Shaping an antibody against a bacterial DUF4377 protein

The target is a bacterial DUF4377 domain-containing protein, possibly just one domain of it, and the binder is an antibody Fv.

Target sequence: MKYLALLALLSSSAFAGGIDSDCTLNGKKLYGKVQVVTSFADFKVEEVHSFPDLKVEKKSSFADDCGEWEFVDSFPDFTIEYVTSFPDFKVEFVSSFPGLP

Starting heavy and light chains: VH: QVQLQESGPGLVKPSQTLSLTCSFSGFSLTEAYMGVGWIRQPSGKGLEWLAHIDWEDEKTYNPSLKSRLTISKDTSKNQVSLKITSVTAADTAVYFCARLDLTMARFDDWGQGTLVTVSS VL: DIQMTQSTSSLSASVGDRVTITCRASQDVEKKLSWYQQKPGKAVKLLIYYALLLASGVPSRFSGSGSGTDYTLTISSLQQEDFATYFCLQMNSNPRTFGQGTKLEIK

A model of the two together, with the target as the first chain:
Amino acid sequence: MKYLALLALLSSSAFAGGIDSDCTLNGKKLYGKVQVVTSFADFKVEEVHSFPDLKVEKKSSFADDCGEWEFVDSFPDFTIEYVTSFPDFKVEFVSSFPGLP
Amino acid sequence: QVQLQESGPGLVKPSQTLSLTCSFSGFSLTEAYMGVGWIRQPSGKGLEWLAHIDWEDEKTYNPSLKSRLTISKDTSKNQVSLKITSVTAADTAVYFCARLDLTMARFDDWGQGTLVTVSS
Amino acid sequence: DIQMTQSTSSLSASVGDRVTITCRASQDVEKKLSWYQQKPGKAVKLLIYYALLLASGVPSRFSGSGSGTDYTLTISSLQQEDFATYFCLQMNSNPRTFGQGTKLEIK
């Protein structure tokens, strides 16, 4: 069952506070449609202005690549809650060149 | 450096139209989720939101004043304008413009304000 | 319309004091609440957004808290430059509405 062992190793790679090199955290791609909520979010996010874990470009459509976020009121790909401490990851909003730093 | 500056007539007679212009730099209304809003403050009183306009030209007005307000933008000039028709003494106030960030529900940068007095 | 009430219109305090300013909404504003500082002759300054997040360049002695209808701005150790008028704003619904302001004065 060599195939099952490889799948198990891949599935265990997520780190608290660490975004995978394929731009995922907890099995969710960190791009697409994002909804801001006040509790029970998929991710707690701290906005920063230097040393981010992810650079995010706010897009009005076609949020198709790492760090491209379209903000929506319903039917998101994932949810975030803004926090001041103990975030799952830190975000810097940028006008260009989103993605992993 | 985000900067906003209001310009207006200073003095307007009752029943006339008040025209205000907000000129800004350090951002553009081509940027998604950005906008500009107008807020006023009569002397010794609180702040009153009037209107805002966003990057998609969506206009939102204070319902109590909507029949008298027109907001518009010129994205290429980095300007937003507000017109208030049929002014009265109640429209005497300091008028501010401010940058709106719709993803953060905030007015993050404000102009210094311009005083408009409605007097005969 | 959501009414925002700052029950204290004026508050006296000394440098070094811990100060709290409250803001109550007539209905849930889902933390879409921001705090602003106003001094005569100066541009209005954003302090706190989303009820609790410190705006860029704002000293860490400022903090926000609250949820639902009840929100608080706290200044942990009052400085000379903090004497000003403070406004809350909700942006959960239209019209966008400010509290009436709380003037913080030297005791």
């Amino acid at each position: 069952m060599k195939y099952l062992a490889l799948l198990a190793l891949l599935s265990s790679s997520a780190f608290a506070g660490g975004i995978d090199s394929d731009c995922t955290l907890n099995g969710k791609k960190l791009y697409g449609k994002v909804q801001v909520v006040t509790s029970f979010a998929d991710f707690k996010v701290e906005e920063v202005h230097s040393f981010p874990d992810l650079k995010v470009e706010k897009k009005s459509s076609f949020a198709d690549d790492c760090g491209e976020w379209e903000f929506v009121d319903s039917f998101p790909d994932f949810t975030i809650e803004y926090v001041t401490s103990f975030p799952d990851f830190k975000v810097e909003f940028v006008s260009s060149f989103p993605g992993l730093p | 450096q985000v900067q906003l500056q209001e310009s207006g007539p200073g003095l307007v007679k009752p029943s006339q139209t008040l025209s205000l212009t907000c000129s800004f730099s350090g951002f553009s209304l081509t940027e998604a989720y950005m906008g500009v809003g107008w807020i006023r403050q009569p002397s010794g009183k609180g702040l009153e939101w009037l209107a805002h306009i966003d990057w998609e030209d969506e206009k939102t007005y204070n319902p109590s004043l909507k029949s008298r307000l027109t907001i518009s933008k010129d994205t290429s000039k980095n300007q937003v304008s507000l017109k208030i028709t049929s002014v009265t003494a109640a429209d005497t106030a300091v008028y501010f413009c401010a940058r709106l960030d719709l993803t953060m529900a905030r007015f993050d940068d404000w102009g210094q304000g311009t005083l408009v007095t409605v007097s005969s | 319309d959501i009414q925002m009430t700052q029950s204290t219109s004026s508050l006296s305090a000394s440098v070094g004091d811990r100060v709290t300013i409250t803001c109550r909404a007539s209905q849930d504003v889902e933390k879409k609440l921001s705090w602003y500082q106003q001094k005569p002759g100066k541009a209005v300054k954003l302090l706190i957004y989303y009820a609790l997040l410190l705006a860029s360049g704002v000293p860490s002695r400022f903090s926000g808290s609250g949820s639902g209808t009840d929100y608080t701005l706290t200044i942990s150790s009052l400085q000379q430059e903090d004497f000003a008028t403070y406004f809350c704003l909700q942006m959960n619904s239209n019209p966008r509405t400010f509290g009436q302001g709380t003037k913080l004065e030297i005791k």

The site spans strand residues Val36, Glu47, Glu70, Phe71, Tyr82 and Phe93, and loop residues Thr38, His49, Lys58, Lys59, Ser60 and Thr84. Numbering runs sequentially along each chain, without an antibody scheme, and binder residues are marked heavy or light. Every structure and binding verdict here comes from computation rather than experiment. Each step modifies the working design, the best one so far.

1. How do heavy Ala32Leu, light Lys31His and light Tyr49Arg together affect affinity? Predicted affinity falls sharply. Originally, heavy Ala32 grazes target Lys58, Lys59 and Ser60, light Lys31 rests on Thr38, and light Tyr49 hydrogen-bonds to Glu47. The variant has no reliable pose, and no single replacement can be blamed.

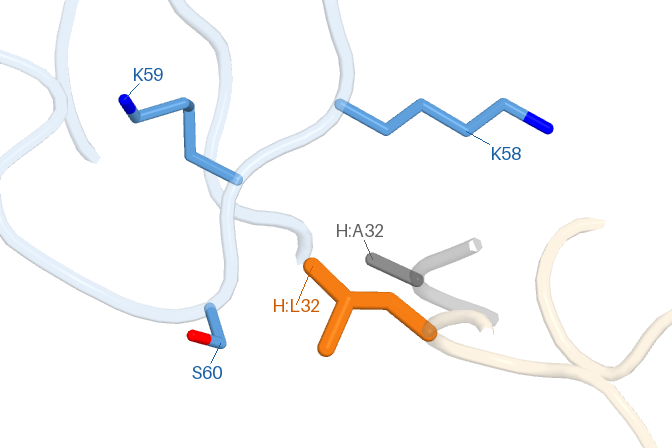
Heavy Ala32Leu near Lys58, Lys59 and Ser60, with the old side chain gray, the new one orange and target residues blue. Throughout, dashed lines are the polar contacts of just the one model drawn; the text follows the consensus of the predictions, so the two can differ.

2. Can I order heavy Tyr33Asp, Met34Ser and Thr103Val together without losing binding? No, predicted binding drops steeply, with no convincing pose. Heavy Tyr33 normally lies against target Lys58, Lys59 and Phe71, hydrogen-bonding to the backbone of the latter two. Heavy Thr103 touches Phe71 and hydrogen-bonds to Lys58, which valine's side chain cannot do. The causes remain entangled.

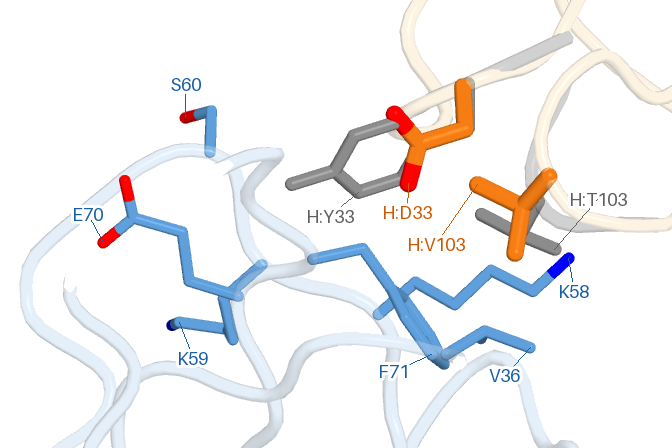
Heavy Tyr33Asp and Thr103Val near target Lys58, Lys59 and Phe71.

3. Is my colleague right that heavy Tyr33Glu binds more poorly? Yes, far more poorly, the prediction says. Glutamate might seem suited to target Lys58 and Lys59, yet no dependable pose emerges. Charge apparently cannot substitute for the ring's broad packing surface.

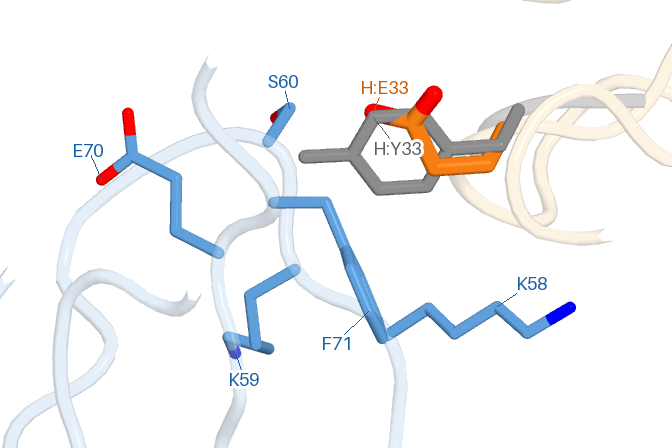
Heavy Tyr33Glu beside target Lys58, Lys59 and Phe71.

4. Would you expect heavy Tyr33Lys to destabilise the complex? Yes, it is predicted to be much less stable, and its placement is uncertain. With either charge faring badly, the likely common cause is losing tyrosine's fit against target Phe71 and the two lysines.

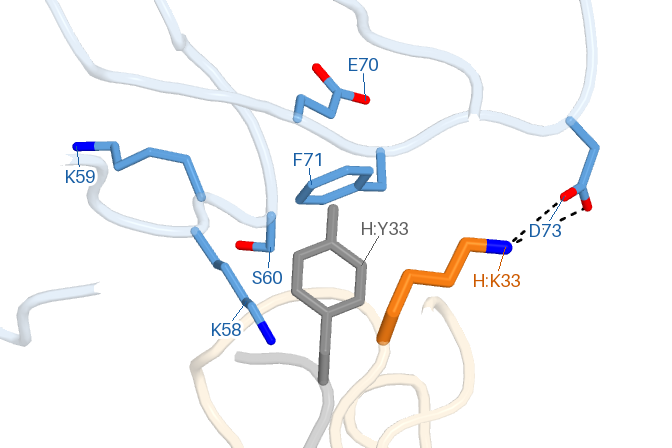
Heavy Tyr33Lys among target Lys58, Lys59, Glu70 and Phe71.

5. Is light Glu30Thr a weaker or stronger partner? Neither, by prediction. Both side chains only brush target Thr38, so charge and length seem to matter little at this edge. The starting sequence remains the working design.

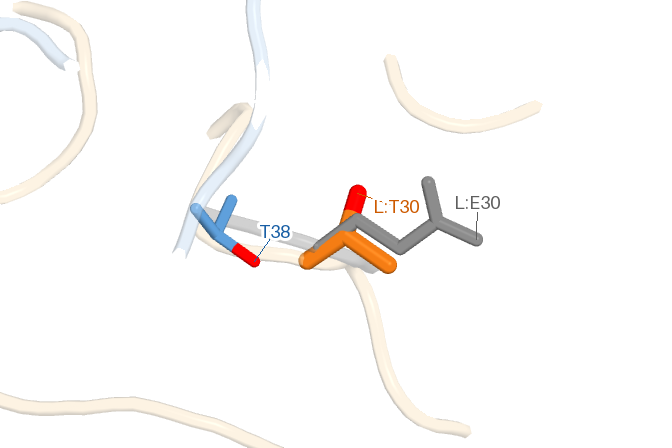
Light Glu30Thr next to target Thr38.

6. What do heavy Tyr33Val, light Leu52Ile and light Leu53Ile do to affinity? Computed affinity plunges, leaving no trustworthy pose. Both light leucines had rested on target Val83 and Thr84, with Leu53 also reaching Tyr82. Losing heavy Tyr33 could suffice, but the isoleucines' branching near the backbone may contribute.

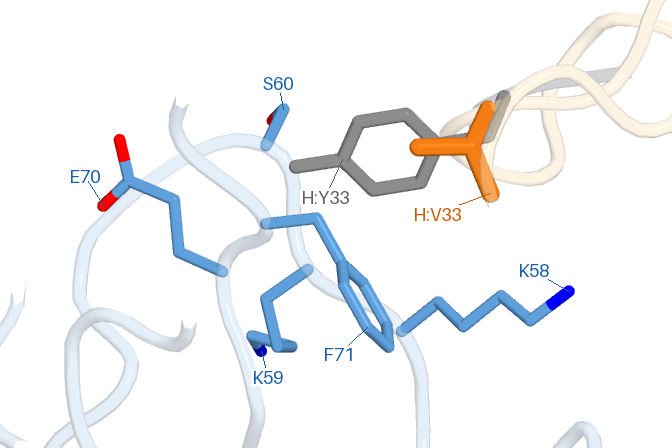
Heavy Tyr33Val facing target Lys58, Lys59 and Phe71.

7. Can I order heavy Met34Ser alone and keep binding? No, a large loss is predicted, with no settled pose. Heavy Met34 makes no consistent target contact, so contacts do not explain this. It may support the loop that presents heavy Tyr33.

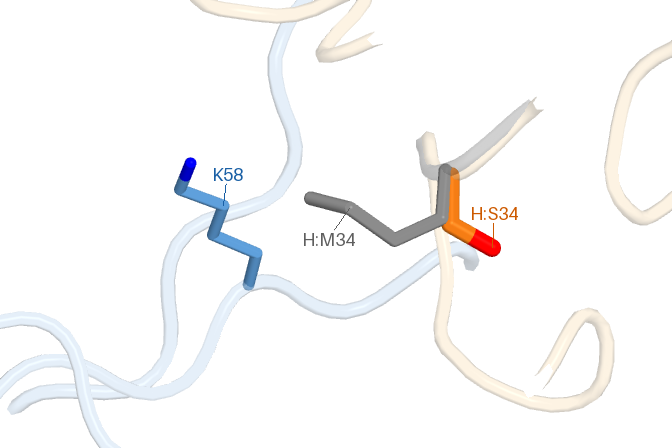
Heavy Met34Ser laid onto the earlier design's pose, with target Lys58.

8. Does heavy Tyr33Asp alone bind more poorly, as my colleague thinks? Yes, predicted binding is far weaker, without a credible pose. Short, charged aspartate probably cannot span target Lys58, Lys59 and Phe71. Either this replacement or heavy Met34Ser is thus enough for a loss like that in step 2.

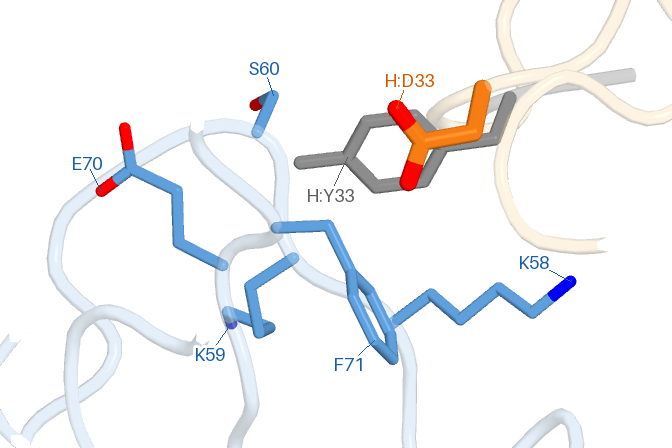
Heavy Tyr33Asp near target Lys58, Lys59 and Phe71.

9. Should light Tyr49Gly destabilise the complex? No, the model has it stabilised. This framework position gives up its hydrogen bond to target Glu47, while light Leu54 gains a backbone hydrogen bond to target His49. Heavy Trp55 leaves Ser60, and heavy Met104 leaves Glu47 and Phe93. Removing the ring may let the neighbouring light loop, CDR-L2, settle against His49. Light Gly49 joins the working design.

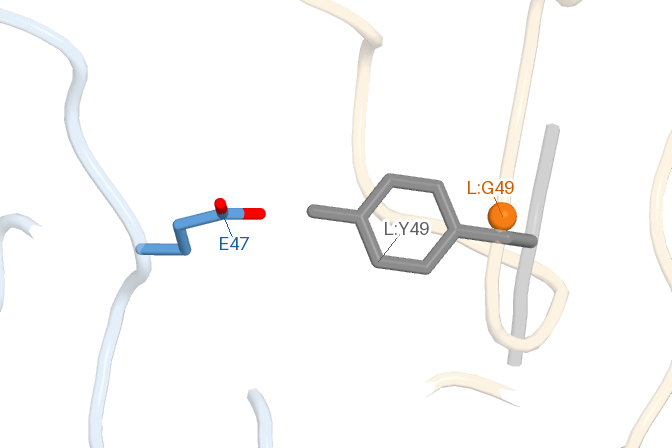
Light Tyr49Gly beside target Glu47.

10. On this background, is heavy Tyr33Lys a weaker or stronger partner? Much weaker, it appears from the model. The lysine still touches target Phe71 and hydrogen-bonds to its backbone, but tyrosine's contacts with Lys58 and Lys59 vanish. Heavy Ala32 picks up Lys59, evidently too little compensation for the missing ring.

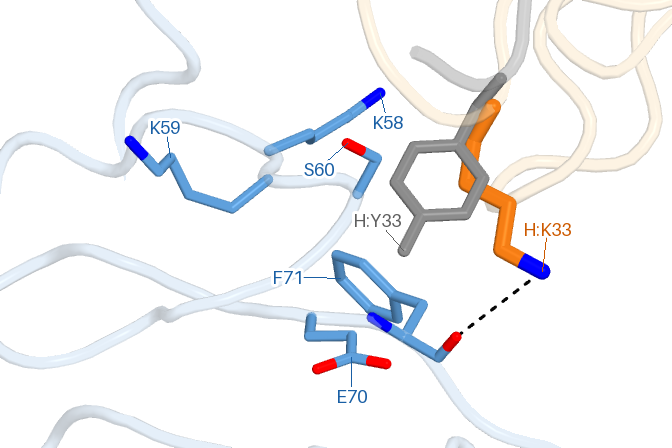
Heavy Tyr33Lys with target Lys58, Lys59 and Phe71.

11. How does affinity respond to heavy Ala32Trp, light Glu30Leu and light Ser56His? Predicted affinity decreases. Where alanine rested on target Ser60, tryptophan adds a hydrogen bond and reaches Lys59. Light Leu30 still skims Thr38, and light His56 stays against target His49. Heavy Tyr33 gains Ser60 and light Lys31 gains Thr38, but heavy Arg106 loses its salt bridge to Glu47. Extra contact is no guarantee, and the culprit is unclear.

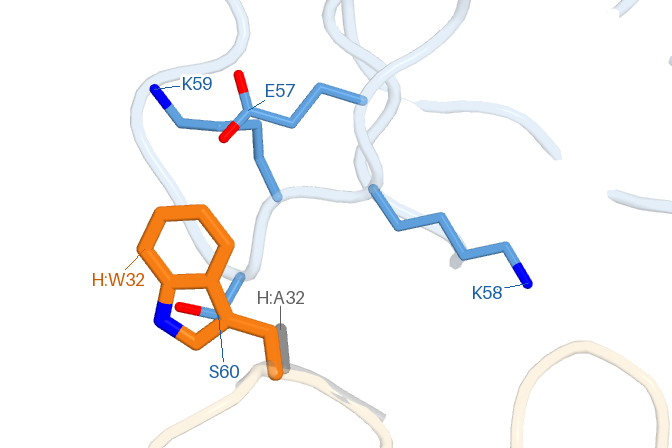
Heavy Ala32Trp near target Lys58, Lys59 and Ser60.

12. Can I safely order heavy Asp101Thr, heavy Thr103Ser and light Ser56Gln? No, binding is expected to drop. Heavy Thr101 cannot form aspartate's salt bridge to target Lys58, and heavy Ser103 keeps its hydrogen bond to that lysine but stops packing against it. Light Gln56 adds a backbone hydrogen bond to His49, while heavy Ala32 gains Lys59 and heavy Met104 regains Phe93. The looser hold on Lys58 plausibly outweighs these gains.

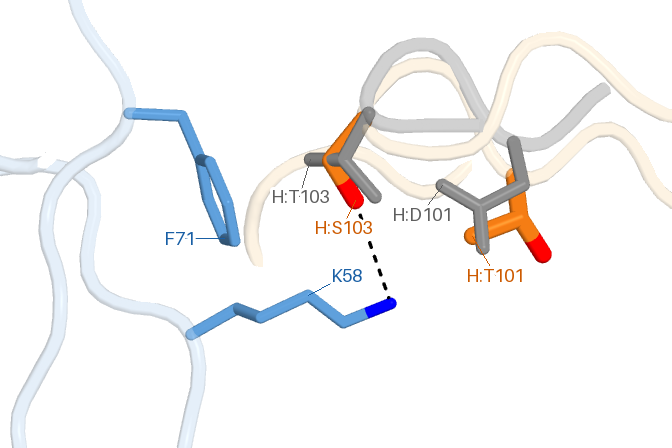
Heavy Thr103Ser and Asp101Thr beside target Lys58 and Phe71.

13. Is my colleague right to think light Tyr50Lys binds more poorly? Yes, the predicted loss is large, and no reliable pose remains. The tyrosine had covered target Val36 and Tyr82, a largely nonpolar patch that probably suits a ring better than a flexible, charged chain.

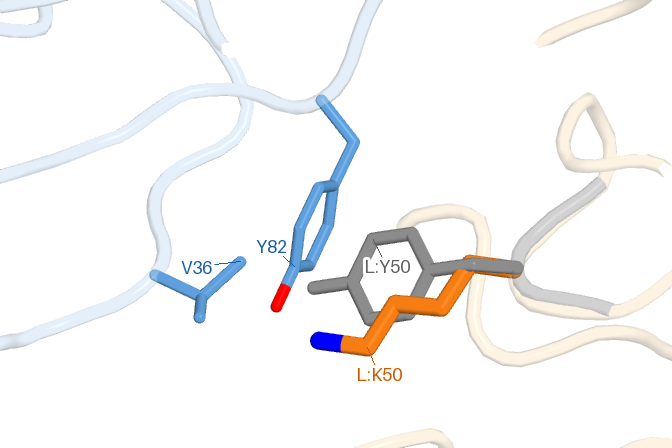
Light Tyr50Lys laid onto the earlier design's pose, with target Val36 and Tyr82.

14. Would heavy Tyr33His, Met104Phe and Arg106Ile destabilise the complex? Yes, severely in the model, which cannot place the binder with confidence. These replacements alter heavy Tyr33's seat on target Lys58, Lys59 and Phe71, heavy Met104's contact with Tyr82, and heavy Arg106's salt bridge to Glu47. Histidine's smaller ring may fall short, but its effect is not isolated.

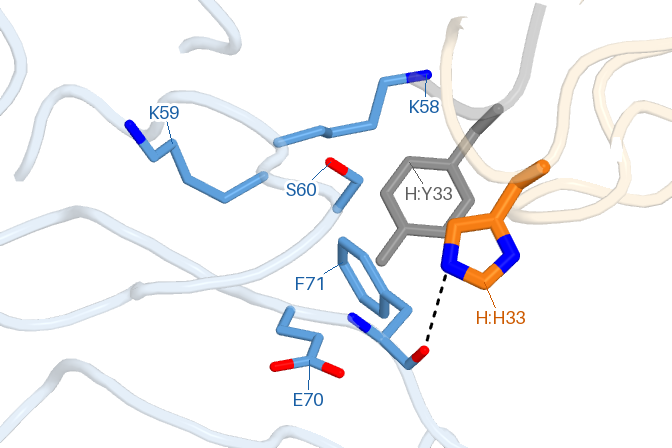
Heavy Tyr33His near target Lys58, Lys59 and Phe71.

15. Do light Lys31Tyr, Ala55Pro and Ser56Tyr make a weaker or stronger partner? Stronger, the prediction suggests. Light Tyr31 rests on target Thr38, which lysine had come to only graze. Light Tyr56 keeps serine's packing on His49 and adds a backbone hydrogen bond, while light Pro55, like alanine, just brushes it. Heavy Met104 regains Phe93, though heavy Arg106 loses Glu47 and light Leu52 leaves Val83 and Thr84. The three replacements share the credit and enter the working design.

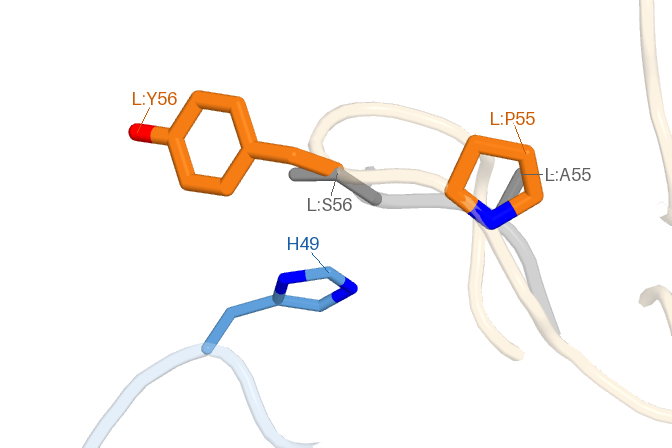
Light Ser56Tyr and Ala55Pro beside target His49.

16. What is the effect of light Pro55Leu on affinity? Computed affinity decreases. Leucine loses proline's faint contact with target His49, and both light Leu54 and Tyr56 lose their backbone hydrogen bonds to it. Proline's rigidity probably helps position these neighbours, so it stays.

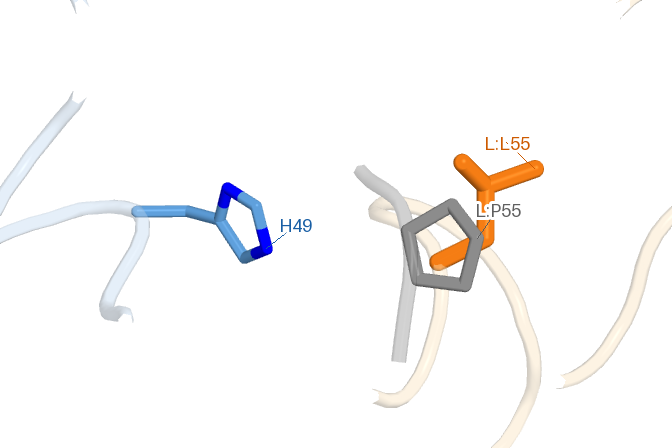
Light Pro55Leu near target His49.

The best design comes from step 15, carrying light Lys31Tyr, Tyr49Gly, Ala55Pro and Ser56Tyr with an unchanged heavy chain. Its modelled interface is confident, and its predicted binding is far better than the start's.

Final sequences: VH: QVQLQESGPGLVKPSQTLSLTCSFSGFSLTEAYMGVGWIRQPSGKGLEWLAHIDWEDEKTYNPSLKSRLTISKDTSKNQVSLKITSVTAADTAVYFCARLDLTMARFDDWGQGTLVTVSS VL: DIQMTQSTSSLSASVGDRVTITCRASQDVEYKLSWYQQKPGKAVKLLIGYALLLPYGVPSRFSGSGSGTDYTLTISSLQQEDFATYFCLQMNSNPRTFGQGTKLEIK

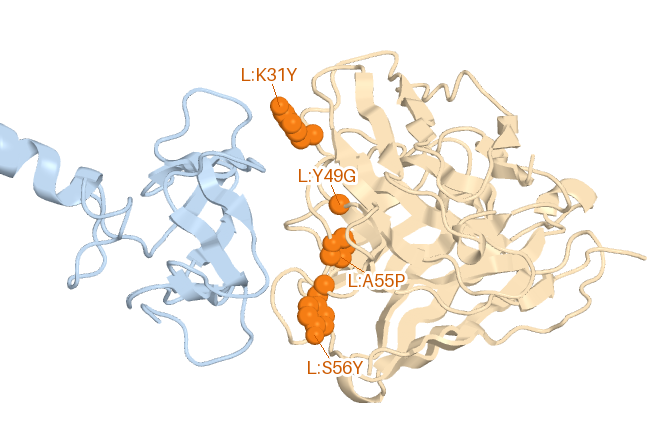
The final complex, with the target pale blue, the binder pale orange and side chains that differ from the start as orange spheres.

The predictions favor tyrosine at heavy 33 across target Lys58, Lys59 and Phe71, and at light 50 over Val36 and Tyr82. They support holding Lys58 with acidic heavy Asp101 and the hydroxyl and methyl of heavy Thr103, though these were only changed alongside other residues. Around target His49, they favor tiny light Gly49 and rigid Pro55, with light Leu54 and Tyr56 making backbone hydrogen bonds. Light Tyr31 on Thr38, light Leu53 on Tyr82 and heavy Met104 on Phe93 complete the packing, while bonds to Glu47 appear dispensable. They argue against charged side chains at heavy 33, lysine at light 50, leucine at light 55, and shrinking heavy Met34 to serine, even though it makes no steady contact with the target.